# Designing a minibinder against phosphoheptose isomerase 1

A phenylalanine lies in the middle of this site on bacterial phosphoheptose isomerase 1, with leucine and prolines to one side and charged helical residues to the other. The binder is a helical protein of 63 residues. All structures and outcomes here come from computation, and none has been measured in the laboratory.

Target sequence: MPESFPQRLAQTVAMLQRCAECADAVEKLAAALVECLRQGNKVVCFGNGGSAAEALHFVAELTGRFQRKRQGLPAIALNADVAALTAIGNDYGFERVFERQVAALVRAGDVVIGLSTSGASPNVLFGLQRAKTVGAVTALLTGARCPQLPEGVDICVRVPEGETALVQEAHLVILHWLCACVDDAFAGAE

Starting binder: MRRFKAGGPQLEHLRRLLGWMKRNAEYLTLSERLSFLKVFYEYGVISEEEFRELVREYVEEAR

The predicted pose of the binder on its target:
Amino acid sequence: MPESFPQRLAQTVAMLQRCAECADAVEKLAAALVECLRQGNKVVCFGNGGSAAEALHFVAELTGRFQRKRQGLPAIALNADVAALTAIGNDYGFERVFERQVAALVRAGDVVIGLSTSGASPNVLFGLQRAKTVGAVTALLTGARCPQLPEGVDICVRVPEGETALVQEAHLVILHWLCACVDDAFAGAE
Amino acid sequence: MRRFKAGGPQLEHLRRLLGWMKRNAEYLTLSERLSFLKVFYEYGVISEEEFRELVREYVEEAR
């Protein structure tokens, strides 16, 4: 039997309050995003399942806007090109669907954000590893099940929660706050 | 199974990721471990013999 909705809501609130411990990593990522965009570089984001939806959501808040009037900013969600996903998946394996697009699209100085609640998604980690090789700043948004910082990650935001759904709720809170930071840095620039 | 060439810096980063995967194998599903091994083999990070040994080991552990 599932917990009651009020019990679930209370669990979610308590989990989000624990996420204050991520503040240093989240603030470091905000600074990296602002610097990247000021330098004329772009943001690239990707993940699987619900995290793919969050990558698309985040990118839309940058290319469009979040809350404040500003210019659209360069961002790409690698999940958006379904033709690339299917072609690369078919020809090279699903493990490489992000890595191959990273190799083609990412430049030194870009910020590349992978989302993986387990921290162990092979396609995300190969994408981040490739981005690091290219000279991008790499970030991973993950959760408590991620045991060590994977190779190729400059910034790791580790939500102190193991349940995928709750981690993804926290990731969205974090992503929205990052959008607010970008808005603040770029507001009034058109 | 295909083999690709990785450049020196990429190969070094992939070797470090292999080390990470091995140290954290107990936190990975069988499917995730096999996916990592496939790519490491395809890039020449591990030999065919090591690939077969690790696949055998991880499949047996999952039984």

Each trial makes one or more replacements in the running best, initially the starting binder, and is compared with it.

1. What does E32L, in the binder's second helix, do? The variant comes out far behind in the prediction and is dropped. Glu32 lies against the target's Ala120 and Pro122, but with leucine the binder can no longer be placed reliably. Those nonpolar neighbours might seem to suit leucine, so the contacts do not explain the loss.

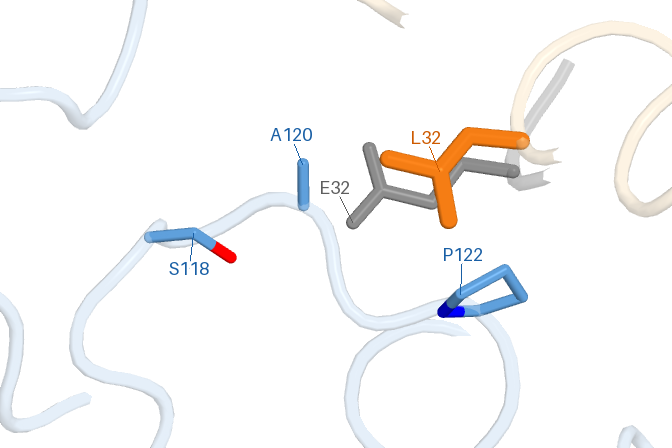
E32L beside the target's Ser118, Ala120 and Pro122, with the old side chain gray, the new one orange and target residues blue. In every panel, a dashed line is a polar contact in that particular model; the text goes by what most predictions agree on, which may be fewer bonds.

2. How does Q10E, in the first helix, fare? Predicted affinity decreases, and the running best stands. Gln10 hydrogen-bonds to the target's Glu99 and rests against Arg130. Glutamate forms a salt bridge with Arg130 but brings a negative charge close to Glu99, while the binder's Leu14 loses touch with the target's Gln129. The repulsion may cost more than the bridge returns.

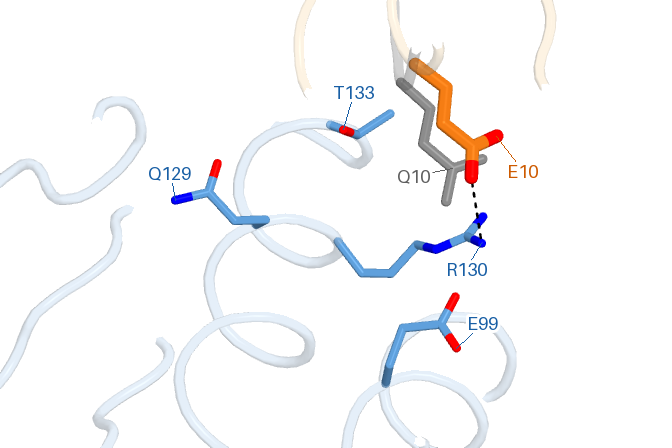
Q10E with the target's Glu99, Gln129, Arg130 and Thr133.

3. What follows from combining F4W, H13Y and F36L? The result is far inferior by the score and is discarded. Beforehand, the binder's Phe4, in a loop, touches the target's Tyr92. His13 of the first helix meets Gln129 and Lys132 and hydrogen-bonds to Thr133, and Phe36 of the second covers Pro122, Leu125 and Phe126. The variant has no dependable position on the target. Shrinking Phe36 could leave a hydrophobic gap, but no replacement can be singled out.

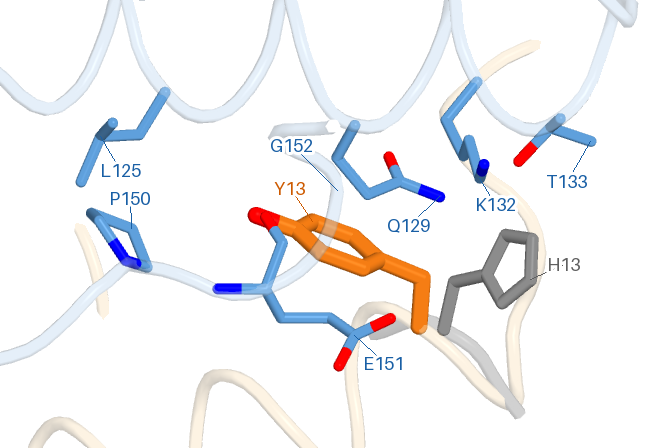
H13Y, with the variant laid onto the earlier pose, near the target's Gln129, Lys132 and Thr133.

4. What happens with Q10F? The modelled interface improves, and this variant becomes the running best. Phenylalanine gives up the hydrogen bond to the target's Glu99 but spreads across Glu99, Gln129, Arg130 and Thr133. Polar side chains have carbon-rich stretches too, and a broad ring probably covers these well. Elsewhere, the binder's Glu42 gains a salt bridge with the target's Arg96, while His13 and Tyr43 lose hydrogen bonds to Thr133 and Arg96 respectively, and Leu14 leaves Gln129.

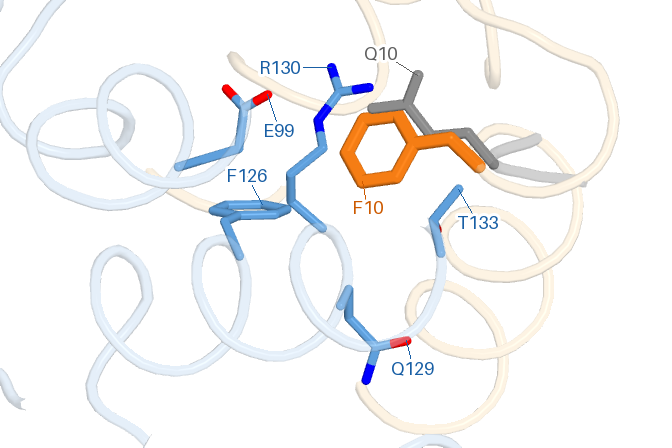
Q10F among the target's Glu99, Phe126, Gln129, Arg130 and Thr133.

5. Does L28Q, in the loop between the first two helices, make a difference? The variant is predicted to bind more weakly, so leucine stays. Leu28 sits against the target's Ala120, which glutamine only grazes. The binder's Glu42 also loses its salt bridge with the target's Arg96, though Tyr43 regains its hydrogen bond there. A polar amide is plausibly a poorer partner for alanine's methyl group, but the lost bridge may matter too.

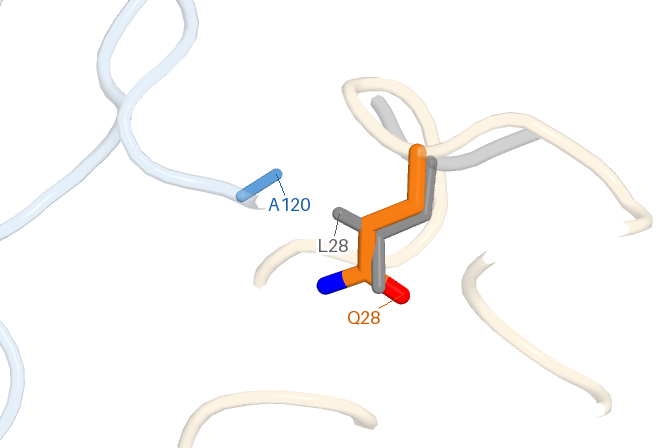
L28Q next to the target's Ala120.

6. What is the effect of E42D, in the second helix? The modelled interface deteriorates, and glutamate is retained. Glu42 lies along the target's Arg96 and pairs with its charge, whereas aspartate makes no lasting contact. The binder's Lys38 also trades its salt bridge with Glu95 for a hydrogen bond to the backbone of the target's Tyr92, and Tyr43 bonds to Arg96 again. Aspartate has the same charge but one methylene fewer, so reach appears to matter here.

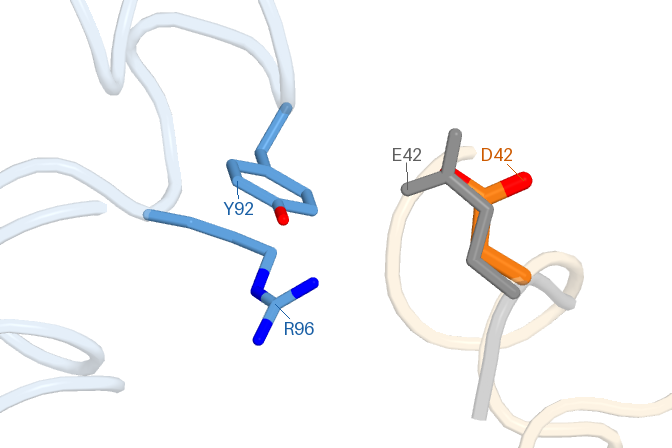
E42D with the target's Tyr92 and Arg96.

7. How does F10M compare? It comes out behind in the prediction, leaving Phe10 in place. Methionine touches the same target residues: Glu99, Gln129, Arg130 and Thr133. Around it, the binder's Pro9 reaches Thr133 and Tyr43 bonds to Arg96, but His13, Phe40 and Glu42 lose their packing against Gln129, Phe126 and Arg96 respectively. A flexible chain may fill this surface less well than a flat, rigid ring.

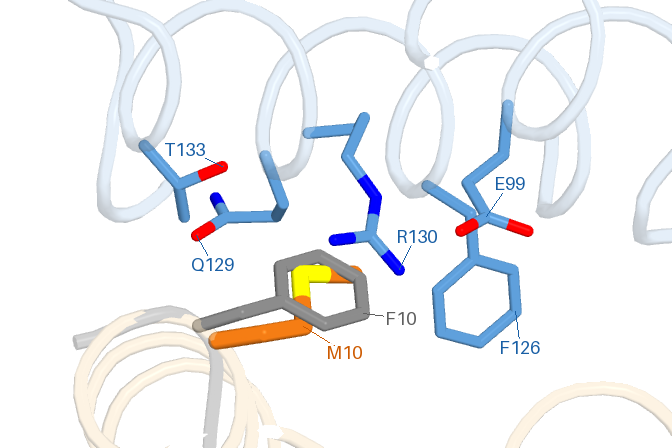
F10M among the target's Glu99, Phe126, Gln129, Arg130 and Thr133.

8. What do N24L, F40N and E42Y do together? Predicted affinity decreases sharply, and none is kept. In the running best, Asn24 of the first helix touches the target's Pro147, while in the second helix Phe40 meets Phe126 and Glu42 pairs with Arg96. The variant cannot be docked with any certainty. It removes both an aromatic contact and a charge pair, and either could contribute, as could the leucine.

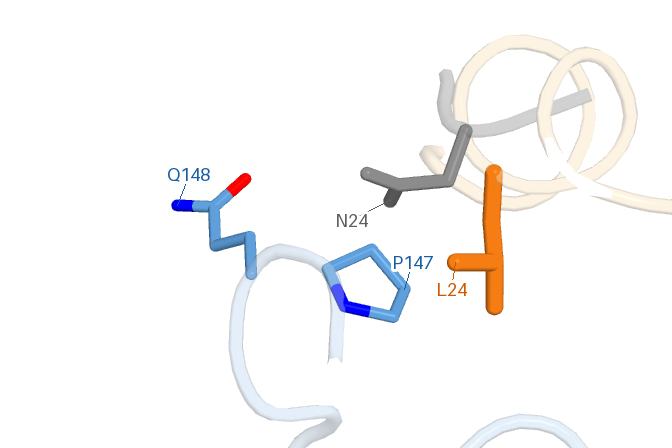
N24L, with the variant laid onto the earlier pose, beside the target's Pro147 and Gln148.

9. Where does Y43D, in the second helix, leave the design? It is superior by the score and takes over as the running best. Tyr43 leans on the target's Arg96 and hydrogen-bonds to Glu99 and Arg130. Aspartate instead forms a salt bridge with Arg96, at the price of lying near the negative Glu99. The binder's Val39 now touches Arg96, and Glu42 keeps its bridge but loses its packing there. Its Lys38 bonds to the backbone of the target's Tyr92, though it also nears the positive Arg96. The added charge pair probably outweighs these repulsions.

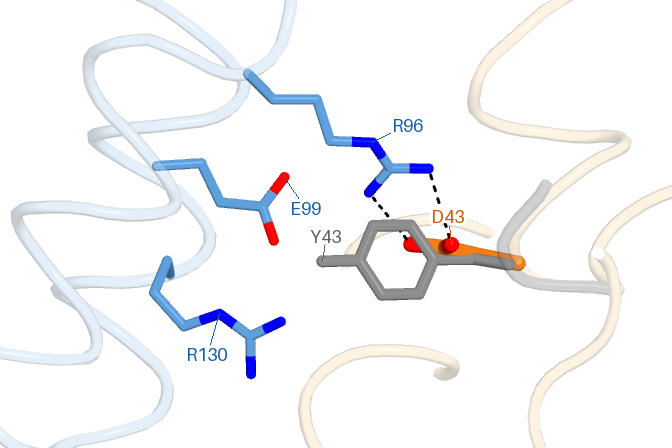
Y43D with the target's Arg96, Glu99 and Arg130.

10. What comes of K5L, in the binder's opening loop? Predicted affinity is essentially unchanged, and lysine stays. Neither side chain keeps up a contact with the target, which probably explains why exchanging a charge for a hydrophobic group matters so little.

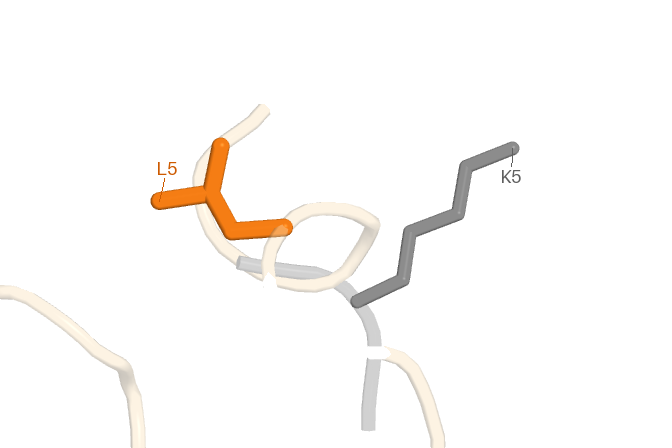
K5L, with the old binder laid onto the new pose and no target residue close enough to draw.

11. And G7D, in the same loop? It comes out about level in the prediction and is not carried forward. Gly7 has no steady partner, while aspartate forms a salt bridge with the target's Arg130. The binder's Phe4 also picks up contact with the target's Tyr92, and Asp43 is no longer close to Glu99. These favorable-looking changes bring no clear gain, perhaps because an exposed bridge from a loop is worth little.

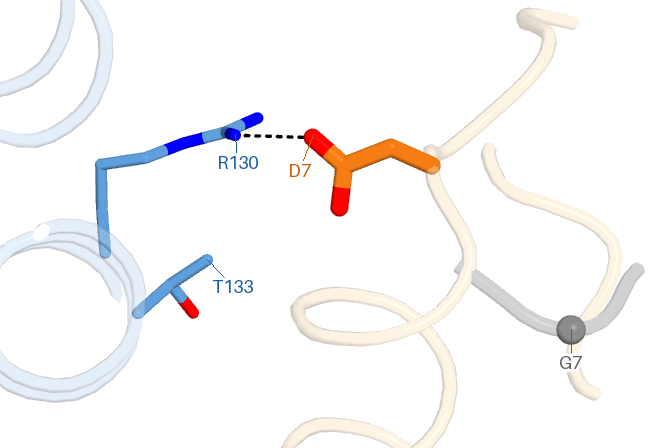
G7D, with the old binder laid onto the new pose, near the target's Arg130 and Thr133.

12. How does the design respond to E61D, in the third helix? The modelled interface is about as good as before, so the running best stands. Neither acid engages the target, and shortening the side chain while keeping its charge seems to be immaterial here.

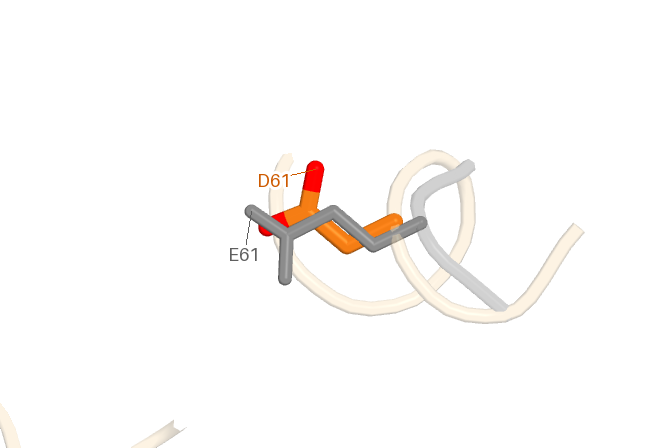
E61D, with no target residue close enough to draw.

13. What is the outcome of L14I, L17D and K38M? The variant falls far behind in the prediction and is set aside. Leu14 and Leu17 of the first helix both press on the target's Phe126, while Lys38 of the second pairs with Glu95 and bonds to the Tyr92 backbone. No trustworthy arrangement emerges for the variant. Putting aspartate against an aromatic ring is a likely cost, but its effect cannot be separated from the lost lysine charge or the altered branching at position 14.

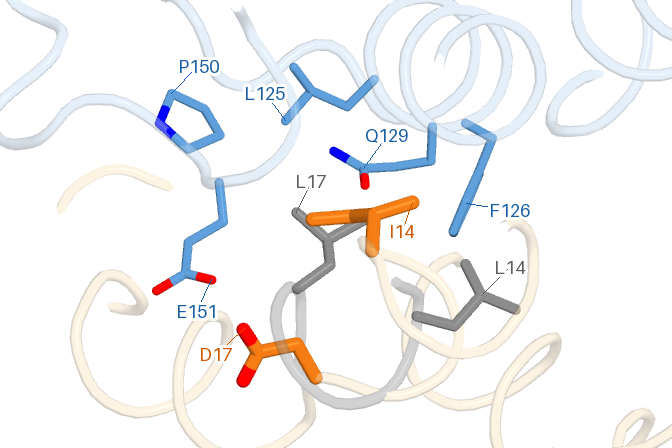
L17D and L14I, with the variant laid onto the earlier pose, near the target's Leu125, Phe126, Gln129 and Pro150.

14. What does Y27N, at the end of the first helix, change? The variant is predicted to bind about as tightly, and tyrosine is kept. Tyr27 rests on the target's Pro147, which asparagine merely brushes, and the binder's Leu28 loses contact with Ala120. This edge of the interface apparently tolerates some loss of packing.

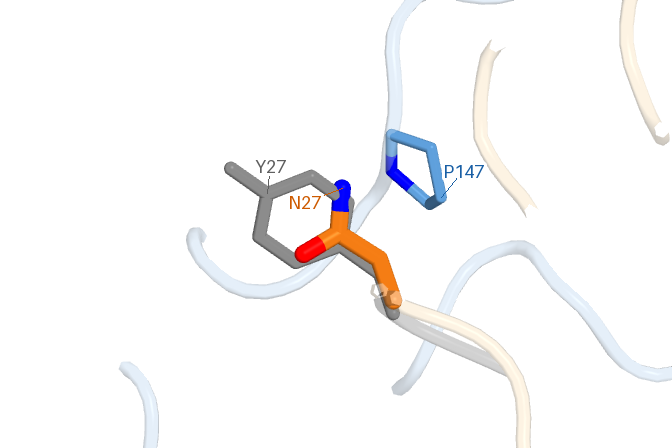
Y27N beside the target's Pro147.

15. How do L14V, W20Y and R23D, all in the first helix, turn out? Predicted affinity drops steeply, and the running best is unchanged. Leu14 touches the target's Phe126, and Arg23 only skims Gln148. Trp20 lies against Ala120, Leu125 and Pro150 and hydrogen-bonds to the backbone of Gln148. The variant's placement is too uncertain to show new contacts. Tyrosine may be unable to reproduce both the indole's breadth and its hydrogen bond, although this trial does not isolate it.

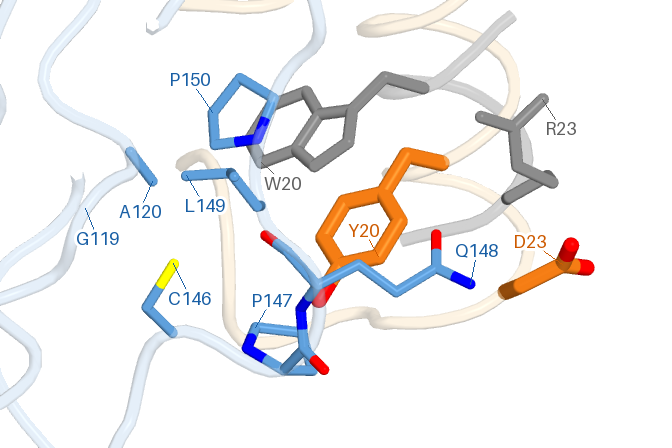
W20Y and R23D, with the variant laid onto the earlier pose, near the target's Ala120, Pro147, Gln148 and Pro150.

16. What about S35W, in the second helix? The modelled interface deteriorates greatly, so serine remains. Ser35 sits against the target's Glu95 and Pro122 and hydrogen-bonds to Glu95. Tryptophan touches the same residues without that bond. The position probably suits a small hydrogen-bond donor and has little room for an indole.

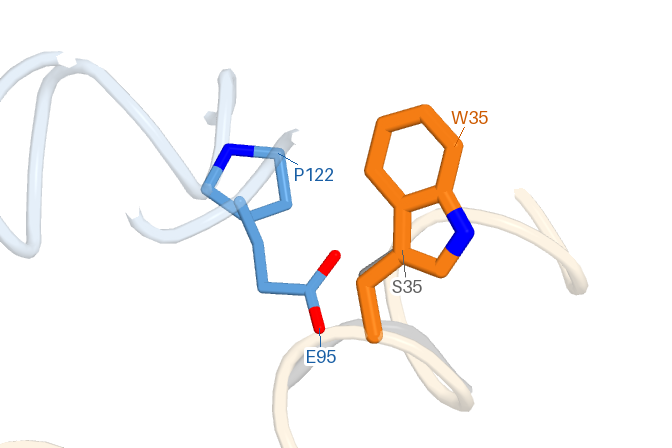
S35W with the target's Glu95 and Pro122.

17. What results from L11R and H13A in the first helix, together with E61D? The variant comes out ahead in the prediction and becomes the running best. Positions 11 and 61 have no steady target contact before or after. His13 lies against the target's Gln129, Lys132 and Thr133, whereas alanine only just reaches Gln129 and Thr133. The binder's Arg16, Leu28 and Phe40 also lose packing against Glu151, Ala120 and Phe126 respectively, so the contacts do not account for the gain. E61D alone makes little difference in trial 12, which points toward the other replacements without distinguishing between them.

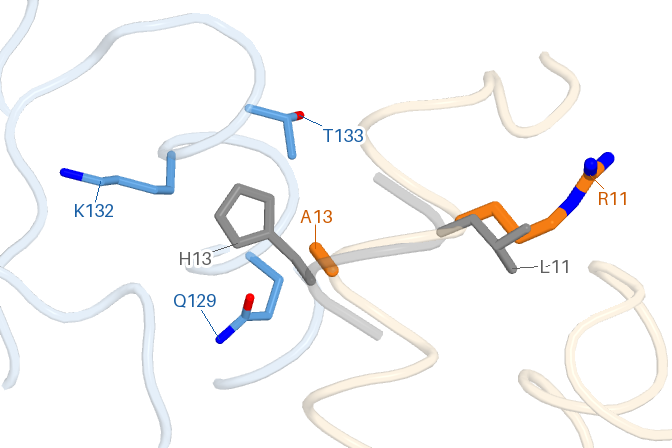
H13A and L11R with the target's Gln129, Lys132 and Thr133.

The design from trial 17 is the best overall, carrying Q10F, L11R, H13A, Y43D and E61D. It is far superior to the start by the score, and its interface is predicted with confidence.

Final binder: MRRFKAGGPFREALRRLLGWMKRNAEYLTLSERLSFLKVFYEDGVISEEEFRELVREYVEDAR

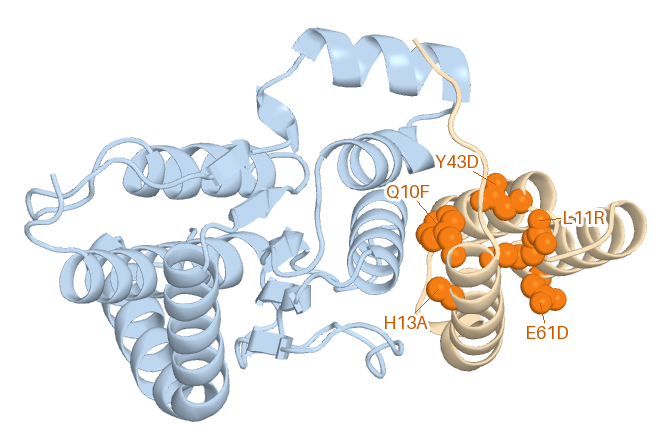
The whole final complex, with the target pale blue, the binder pale orange and the side chains that differ from the start as orange spheres.

For this target, the predictions favor a hydrophobic centre flanked by well-placed charges. The binder's Leu14, Leu17, Phe36 and Val39 surround the target's Phe126, while Trp20 covers Leu125, Pro147 and Pro150 and bonds to the Gln148 backbone. The evidence for keeping these comes from their contacts and from combined replacements, so their individual worth is uncertain.

Single replacements give firmer guidance. The predictions favor phenylalanine at binder position 10 over glutamine, glutamate or methionine. Facing the target's Arg96, they favor the longer acid, glutamate, at 42 and aspartate at 43. Near its Glu95 they favor a small serine at 35, with the binder's Lys38 supplying a salt bridge, and beside its Ala120 they favor keeping Glu32 and Leu28. They argue against bulk at 35, leucine at 32, glutamine at 28 and an acid at 10, while the replacements tried alone at 5, 7, 27 and 61 make little predicted difference.